# Reading a nanobody interface with Paracoccus YjbR

The starting design is a nanobody (VHH) that sits across several strands and adjoining loops of its target, the YjbR protein from Paracoccus. All structures and outcomes here are computed predictions, not laboratory measurements.

Target sequence: MSDVSPAAGALDGARAAWDCLQSVALPAGWRRDLTENGFIQHDLRFYHGDDWMFSAVMNQGWVLWYSRRPAIRAGLVDPAAMLDAFPDARWKDKGEVKLRLSDESQAQAVWDWTMGR

Starting nanobody: QVQLVESGGGLVQPGGSLRLSCAASGRTFDNEITNWVRQPPGKGLEWVSGIMNDEDLITYADSVEGRFTIIRDNDKKMVYLQMTSLKTEDTAVYYCARTDFDSGTLDYEGQGTQVTVSS

Predicted starting complex, target first:
């Protein structure tokens, strides 16, 4: 584990964000699944029914929160509103939205914003 | 249309370091991931590491995390695998391969580059 203070703080924050998303309560009809495929080994996927709505992917210093097209089509995420609520969010070429989460507070905030609606 | 060319392999002692290079040409896609996969002698393919074109996703197999670093240089259209603390178990032919986040299908076409870690 790195001893460099800014890098170490970033790793701790990302871990806390990851732990937060592993523990949030899911509404009825939702499931959370850690993907074990050898391609991406730490992809926490959120499904509503058969729809793969979100991914949380652990990186070295952030968690990638990936709002997929089913979430947008369902109206759970309006990309323009998300960019307003989370200035670091980025709208990508396929109409999907990516956000890097640096700490537990950001993870909880994006979850509450998304699911508390 | 896209070509992936691996280089940089060699013979190193355990504990040594080596940097592999993957030269890619062609189009850029947001969710496209460039991966390193390896094939140890007499075994199947094993995924090693991946990096998304916009660098929002950088991932490692547990067996290499902390020892290997994947790096993207978009200006040079290169992806590197910096390997340190090499073990005999890292001996393999290493390929770079493309996929996107959604499909998970790895597509590799190069001849690969041989890494041999031996005393």
């Amino acid at each position: 584990m790195s001893d460099v203070s800014p890098a170490a703080g970033a790793l701790d924050g990302a871990r806390a964000a990851w732990d937060c998303l592993q523990s949030v309560a899911l509404p009825a009809g939702w499931r959370r699944d850690l993907t074990e495929n050898g391609f991406i080994q730490h992809d926490l996927r959120f499904y509503h029914g058969d729809d793969w709505m979100f991914s949380a992917v652990m990186n070295q210093g952030w968690v990638l929160w990936y709002s997929r097209r089913p979430a947008i089509r369902a109206g759970l995420v309006d990309p323009a509103a998300m960019l307003d609520a989370f200035p670091d969010a980025r709208w990508k070429d396929k109409g999907e939205v990516k956000l890097r989460l640096s700490d537990e507070s950001q993870a909880q905030a994006v979850w509450d914003w998304t699911m508390g609606r | 249309q896209v070509q992936l060319v691996e280089s940089g392999g060699g013979l190193v002692q355990p504990g040594g370091s080596l940097r592999l290079s993957c030269a890619a040409s062609g189009r850029t896609f947001d969710n496209e991931i460039t991966n390193w996969v390896r094939q140890p002698p007499g075994k199947g393919l094993e995924w090693v590491s991946g990096i998304m074109n916009d660098e929002d996703l950088i991932t490692y197999a547990d067996s290499v995390e902390g020892r290997f670093t994947i790096i993207r240089d978009n200006d040079k259209k290169m992806v590197y695998l910096q390997m340190t603390s090499l073990k005999t178990e890292d001996t393999a032919v290493y390929y770079c391969a493309r996929t996107d986040f959604d499909s998970g299908t790895l597509d590799y076409e190069g001849q690969g580059t041989q890494v041999t870690v031996s005393s």

Residues are numbered sequentially along each chain, not by an antibody scheme. The binder's Asp54, Asp56, Asp100 and Asp102 form salt bridges with target lysines and arginines. Its Phe101 lies among target Ile40, Trp52, Ser55, Val57 and Tyr66, while its Trp47, Thr99 and Leu106 gather around target Phe39. Each variant makes a pair of swaps in the incumbent, the best binder so far.

## I33T + L106I

Grafting I33T + L106I onto the starting design greatly loosens its predicted grip. Binder Ile33 grazes target Ile40, and binder Leu106 rests against target Phe39. The variant cannot be placed reliably, so its contacts offer no explanation, and the starting design stays.

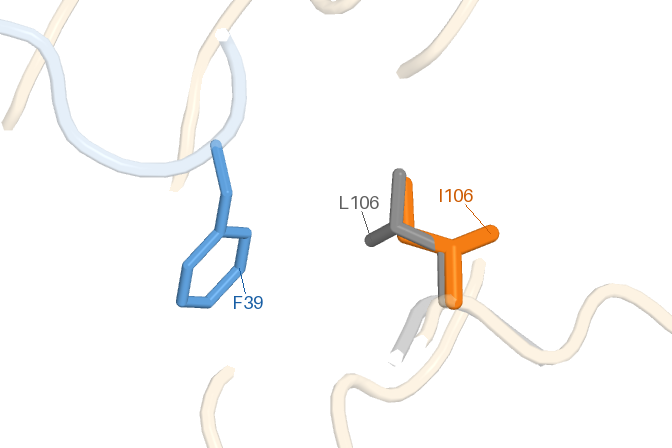
L106I beside target Phe39, with the variant laid onto the earlier pose and the old side chain gray, the new one orange and target residues blue. Here and below, any dashes link polar atoms that lie close in one sampled model; the text follows the consensus of the predictions, so the two can differ.

## M52T + D56E

Set against the incumbent, M52T + D56E is predicted to bind far worse. Binder Met52 leans on target Lys98, and binder Asp56 pairs with target Arg90 and Arg100. Glutamate keeps the charge but may reach too far. Without a dependable pose, that remains a guess.

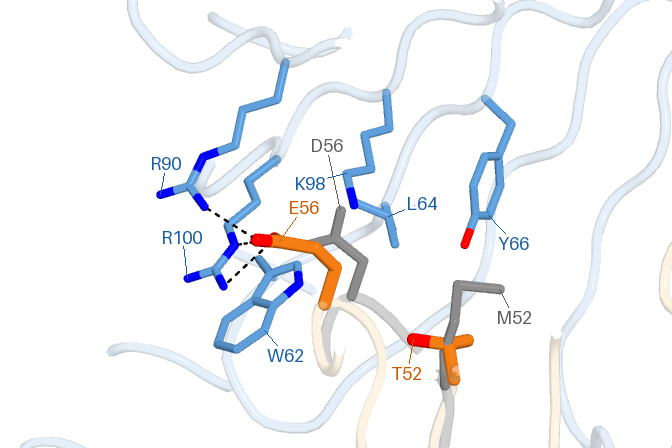
D56E and M52T near target Arg90, Lys98 and Arg100.

## I33Q + T59L

The I33Q + T59L variant shows sharply reduced predicted binding. Both original residues make only glancing contact, binder Ile33 with target Ile40 and binder Thr59 with target Val57 and Met58. These contacts do not explain so large a loss, and the variant's placement is uncertain.

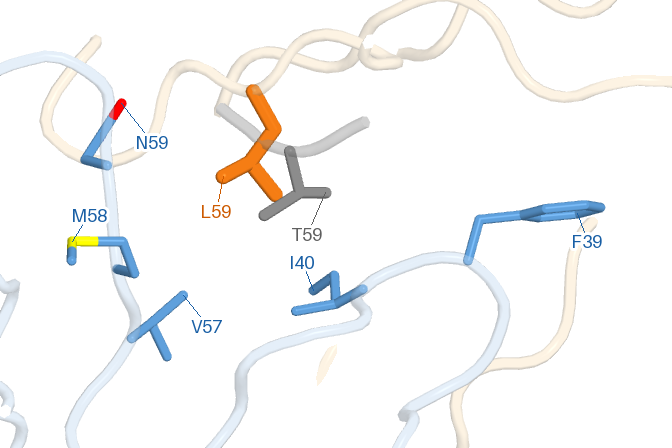
T59L near target Val57, Met58 and Asn59.

## I58H + T99V

In silico, the affinity of I58H + T99V falls far below the incumbent's. Binder Ile58 makes a backbone hydrogen bond to target Asn59, and binder Thr99 touches target Phe39. The new residues could in principle do both jobs, yet no trustworthy pose emerges and the cause stays open.

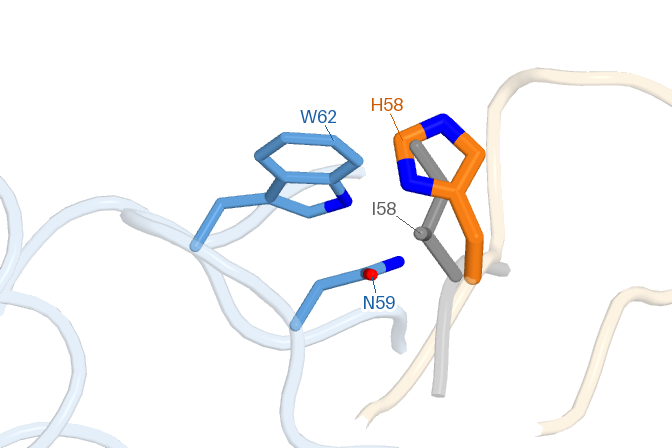
I58H beside target Asn59 and Trp62.

## D54Y + I58W

For D54Y + I58W, predicted affinity declines steeply. Tyrosine removes the charge that binder Asp54 offers target Lys92 and Lys98, while tryptophan adds bulk beside the backbone bond to target Asn59. Either might explain why the variant finds no convincing seat.

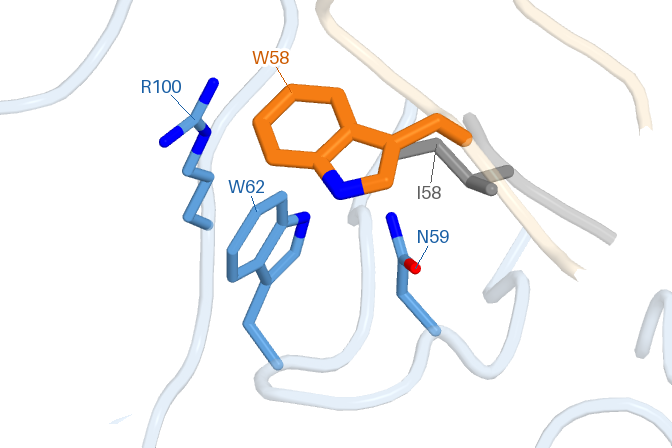
I58W near target Asn59, Trp62 and Arg100.

## T59R + F101V

Adding T59R + F101V to the incumbent severely weakens its modelled grip. Valine probably cannot fill the space that binder Phe101 occupies against target Trp52 and Tyr66, and arginine brings positive charge toward an already basic surface. There is no reliable pose to check either idea against.

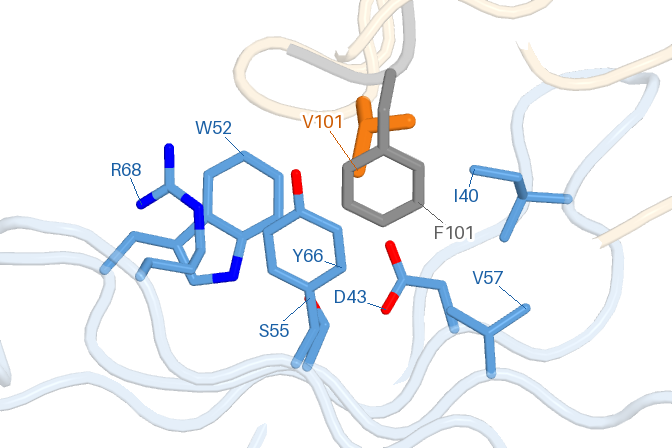
F101V among target Ile40, Trp52, Ser55, Val57 and Tyr66.

## I33L + D56N

Compared with the incumbent, I33L + D56N has far inferior predicted binding. Leucine keeps binder position 33 hydrophobic, while asparagine keeps the shape of Asp56 without its charge. Losing the salt bridges to target Arg90 and Arg100 is a plausible cause, although the new complex is too uncertain to inspect.

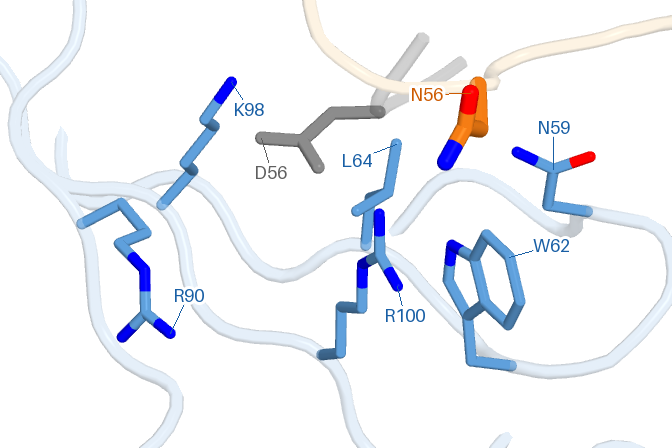
D56N near target Arg90, Lys98 and Arg100.

## F101Y + L106T

The F101Y + L106T variant shows improved predicted binding and becomes the incumbent. Binder Tyr101 keeps its ring against target Ile40, Trp52 and Tyr66 and adds hydrogen bonds to target Asp43 and Ser55. A hydroxyl appears to suit this partly polar pocket, though the swap is not tested alone.

Binder Thr106 still meets target Phe39, now joined by binder Val37. Elsewhere, binder Asp56 gains a salt bridge to target Lys92, while binder Trp47 loses its hydrogen bond to the Phe39 backbone.

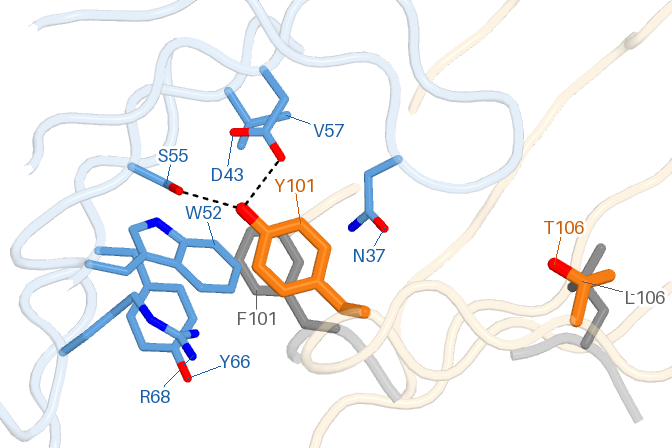
F101Y and L106T, with target Asp43, Trp52, Ser55 and Tyr66.

## M52Q + T59I

The computed affinity of M52Q + T59I declines relative to the new incumbent. Faint contacts become firmer: binder Gln52 hydrogen-bonds to target Lys98, and binder Ile59 presses against target Ile40 and Asn59. These gains do not explain the result, a reminder that added contacts need not improve a design.

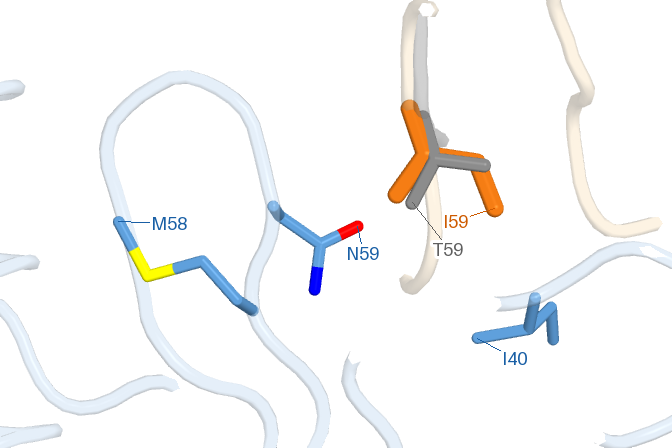
T59I beside target Ile40, Met58 and Asn59.

## F29S + L57I

For F29S + L57I, predicted affinity improves, and both swaps are carried forward. Binder Ile57 retains leucine's contacts with target Ile40 and Val57 and also reaches target Leu64, so its branching may fit this hydrophobic patch better. Neighbouring binder Asp56 gains a backbone hydrogen bond to target Asn59 and gives up target Lys92. Binder position 29 has no lasting target contact before or after, but an indirect contribution remains possible.

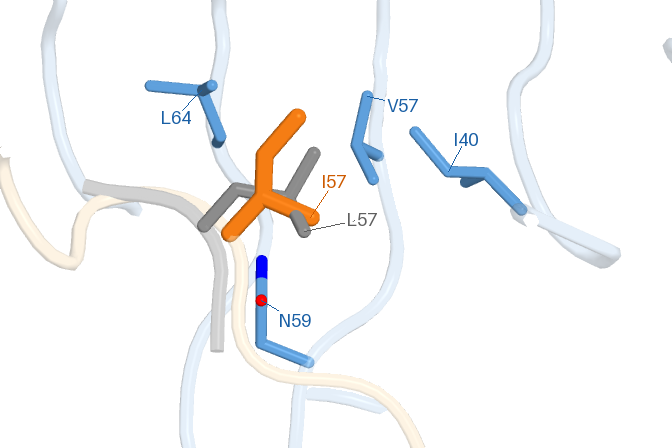
L57I among target Ile40, Val57, Asn59 and Leu64.

## N31I + D54Y

Grafting N31I + D54Y onto the incumbent greatly loosens its predicted hold. Binder Asn31 hydrogen-bonds to target Tyr66 and Lys98, whereas Ile31 finds no stable partner. Binder Tyr54 trades the salt bridges with target Lys92 and Lys98 for a hydrogen bond to target Asp93. The pose shifts, perhaps because these polar anchors are gone.

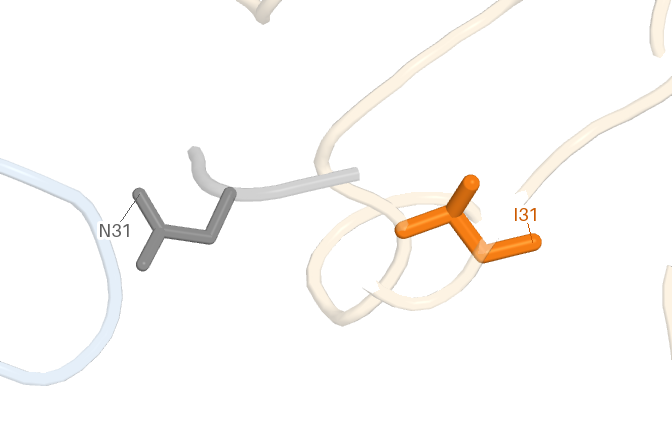
N31I with the old binder laid onto the new pose and no target residue near enough to draw.

## S103T + T106F

Set against the incumbent, S103T + T106F is about equal in predicted binding and is not adopted. Binder Thr103 just brushes target Asn37, and binder Phe106 contacts target Phe39 as threonine does. The larger ring brings no evident advantage.

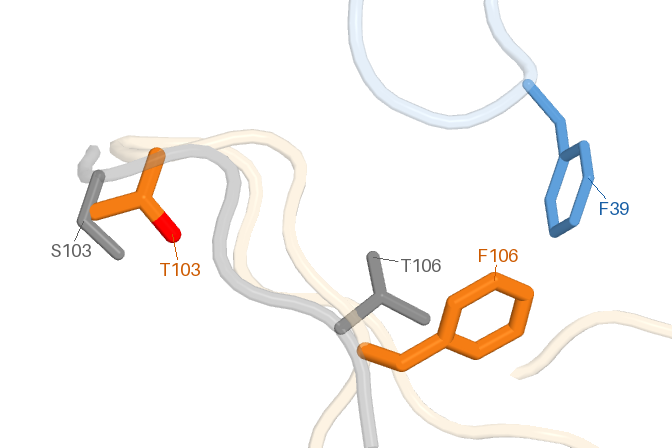
T106F and S103T, with target Phe39.

## N35S + I57W

The N35S + I57W variant shows reduced binding in the model. Shortening binder Asn35 leaves little of its contact with target Phe39. Binder Trp57 keeps target Val57 but loses target Ile40 and Leu64, suggesting that a broad ring fits here less well than a compact branched chain.

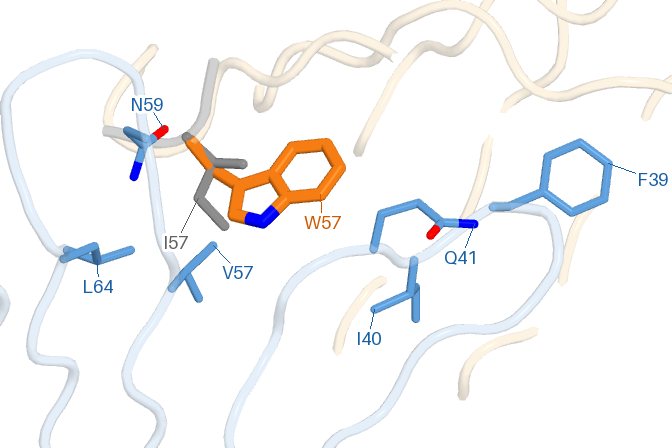
I57W near target Ile40, Val57 and Leu64.

## N31S + T106F

In silico, the affinity of N31S + T106F drops below the incumbent's. Binder Ser31 loses asparagine's hydrogen bonds to target Tyr66 and Lys98 and only skims target Lys94. Binder Phe106 stays on target Phe39. Since T106F is tolerated alongside S103T, the shorter side chain at position 31 is the likelier cause.

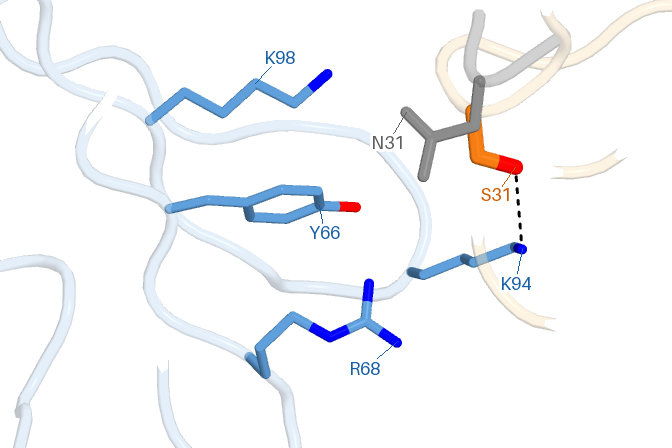
N31S near target Tyr66, Lys94 and Lys98.

## I33M + D56L

For I33M + D56L, predicted affinity falls sharply. Binder Met33 preserves contact with target Ile40. Binder Leu56 keeps the backbone bond to target Trp62, but now lies against target Arg90 and Arg100 without balancing their charge. A hydrocarbon in place of these salt bridges is probably costly.

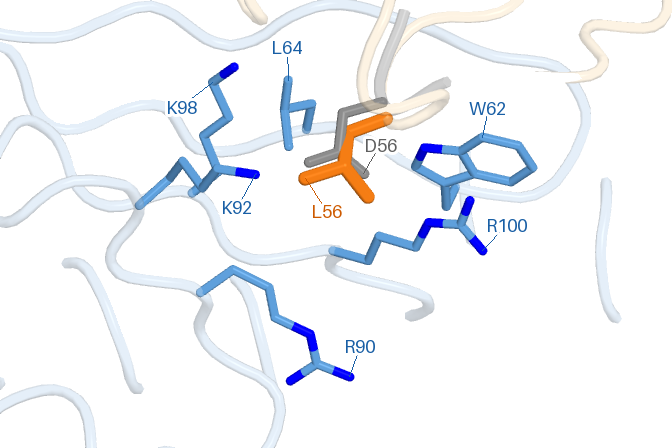
D56L among target Trp62, Leu64, Arg90, Lys98 and Arg100.

## T99M + Y101L

Introducing T99M + Y101L leaves the modelled grip much weaker than the incumbent's. Binder Met99 settles against target Phe39 and Ile40, but binder Leu101 contacts target Asn37 instead of the tyrosine's pocket. Losing the aromatic packing and the hydrogen bonds to target Asp43 and Ser55 plausibly outweighs anything methionine adds.

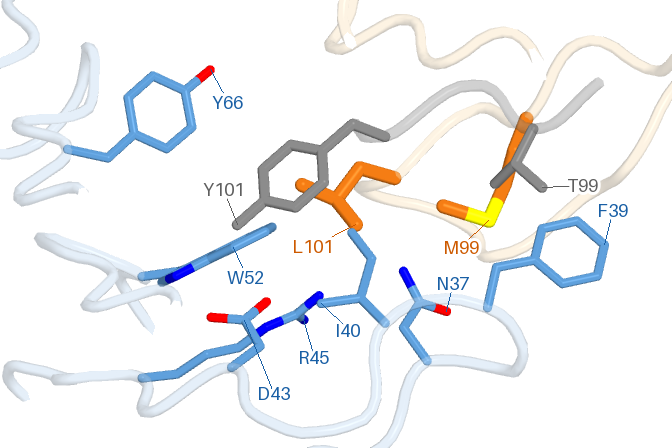
Y101L and T99M near target Asn37, Phe39, Asp43, Trp52 and Tyr66.

## D54N + I58V

Against the incumbent, D54N + I58V has inferior predicted binding. Neutral binder Asn54 only grazes target Lys92 and Lys98. Binder Asp56 picks up those lysines but loses its salt bridge to target Arg100, suggesting that one acid cannot cover the whole basic patch. Binder Val58 keeps the backbone bond to target Asn59 but no longer rests on target Trp62, which may also matter.

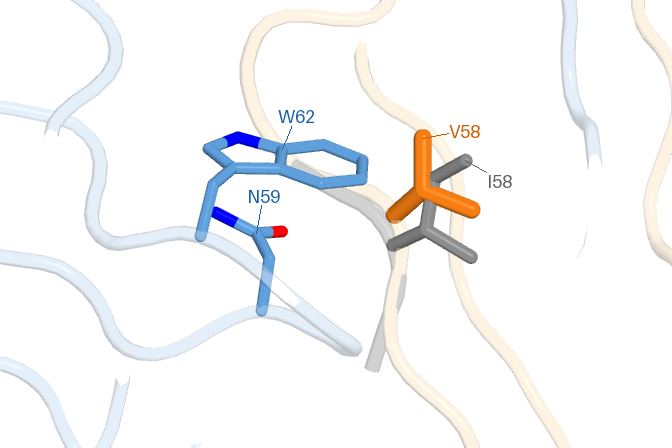
I58V beside target Asn59 and Trp62.

## D56N + D102Y

The D56N + D102Y variant shows reduced predicted binding. Binder Asn56 loses the salt bridges to target Arg90 and Arg100, retaining only a light touch on target Asn59. Binder Tyr102 exchanges the salt bridge with target Arg68 for packing against target Trp52, Tyr66 and Arg68, plus a hydrogen bond to Tyr66. The pose shifts, and the new ring apparently fails to make up for the missing charges.

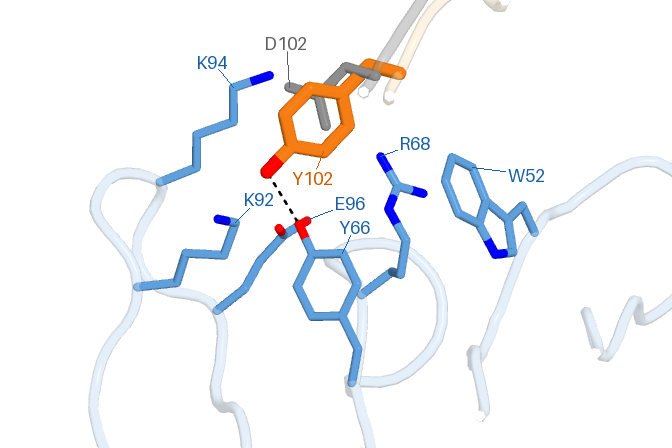
D102Y near target Trp52, Tyr66 and Arg68.

## N31M + I58M

The computed affinity of N31M + I58M is far below the incumbent's. Binder Met31 lies against target Tyr66 and Lys98 without asparagine's hydrogen bonds, and binder Met58 loses hold of target Asn59 and Trp62. The binder moves, and its Asp54 loses the salt bridge to target Lys92, so the damage seems to spread beyond the swapped positions.

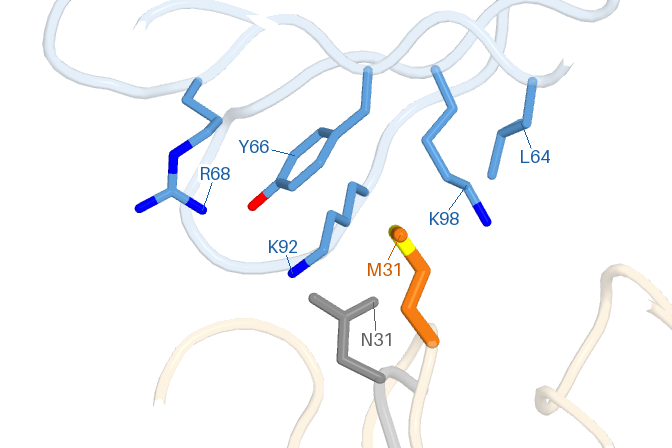
N31M among target Leu64, Tyr66, Lys92 and Lys98.

## The resulting design and what YjbR wants

The best design overall carries F29S + L57I + F101Y + L106T. It is predicted to bind far better than the start, with moderate confidence in its modelled interface.

Final nanobody: QVQLVESGGGLVQPGGSLRLSCAASGRTSDNEITNWVRQPPGKGLEWVSGIMNDEDIITYADSVEGRFTIIRDNDKKMVYLQMTSLKTEDTAVYYCARTDYDSGTTDYEGQGTQVTVSS

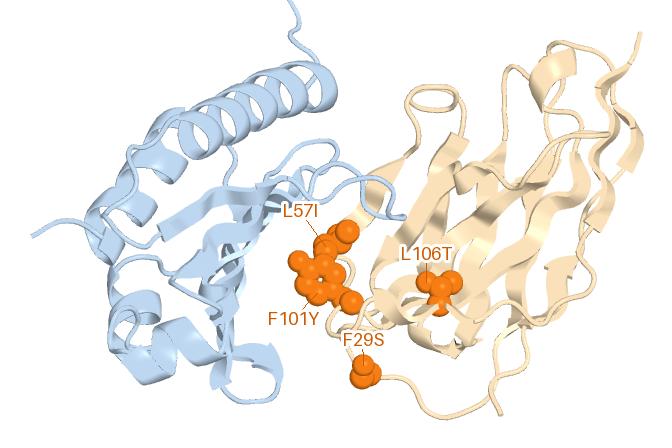
The whole final complex, with the target pale blue, the binder pale orange and side chains that differ from the start as orange spheres.

Because the swaps come in pairs, preferences at single positions are inferences. The predictions favor aspartates at binder positions 54 and 56, facing target Arg90, Lys92, Lys98 and Arg100, and asparagine at position 31 to hydrogen-bond with target Tyr66 and Lys98. Every variant that replaces one of these fares worse, even the one with glutamate at 56.

They also favor an aromatic ring at binder position 101, preferably tyrosine, which can bond to target Asp43 and Ser55. Isoleucine suits binder position 57, against target Ile40, Val57 and Leu64, and position 58, beside target Asn59 and Trp62. Binder position 106 looks more permissive, meeting target Phe39 with either threonine or phenylalanine.

The changes to avoid, on these predictions, are neutralizing the acids that face the basic patch, putting a small aliphatic residue at 101, and placing tryptophan at 57 or 58. Extra hydrophobic contact appears to be a poor trade for a well-placed charge or hydrogen bond on this surface.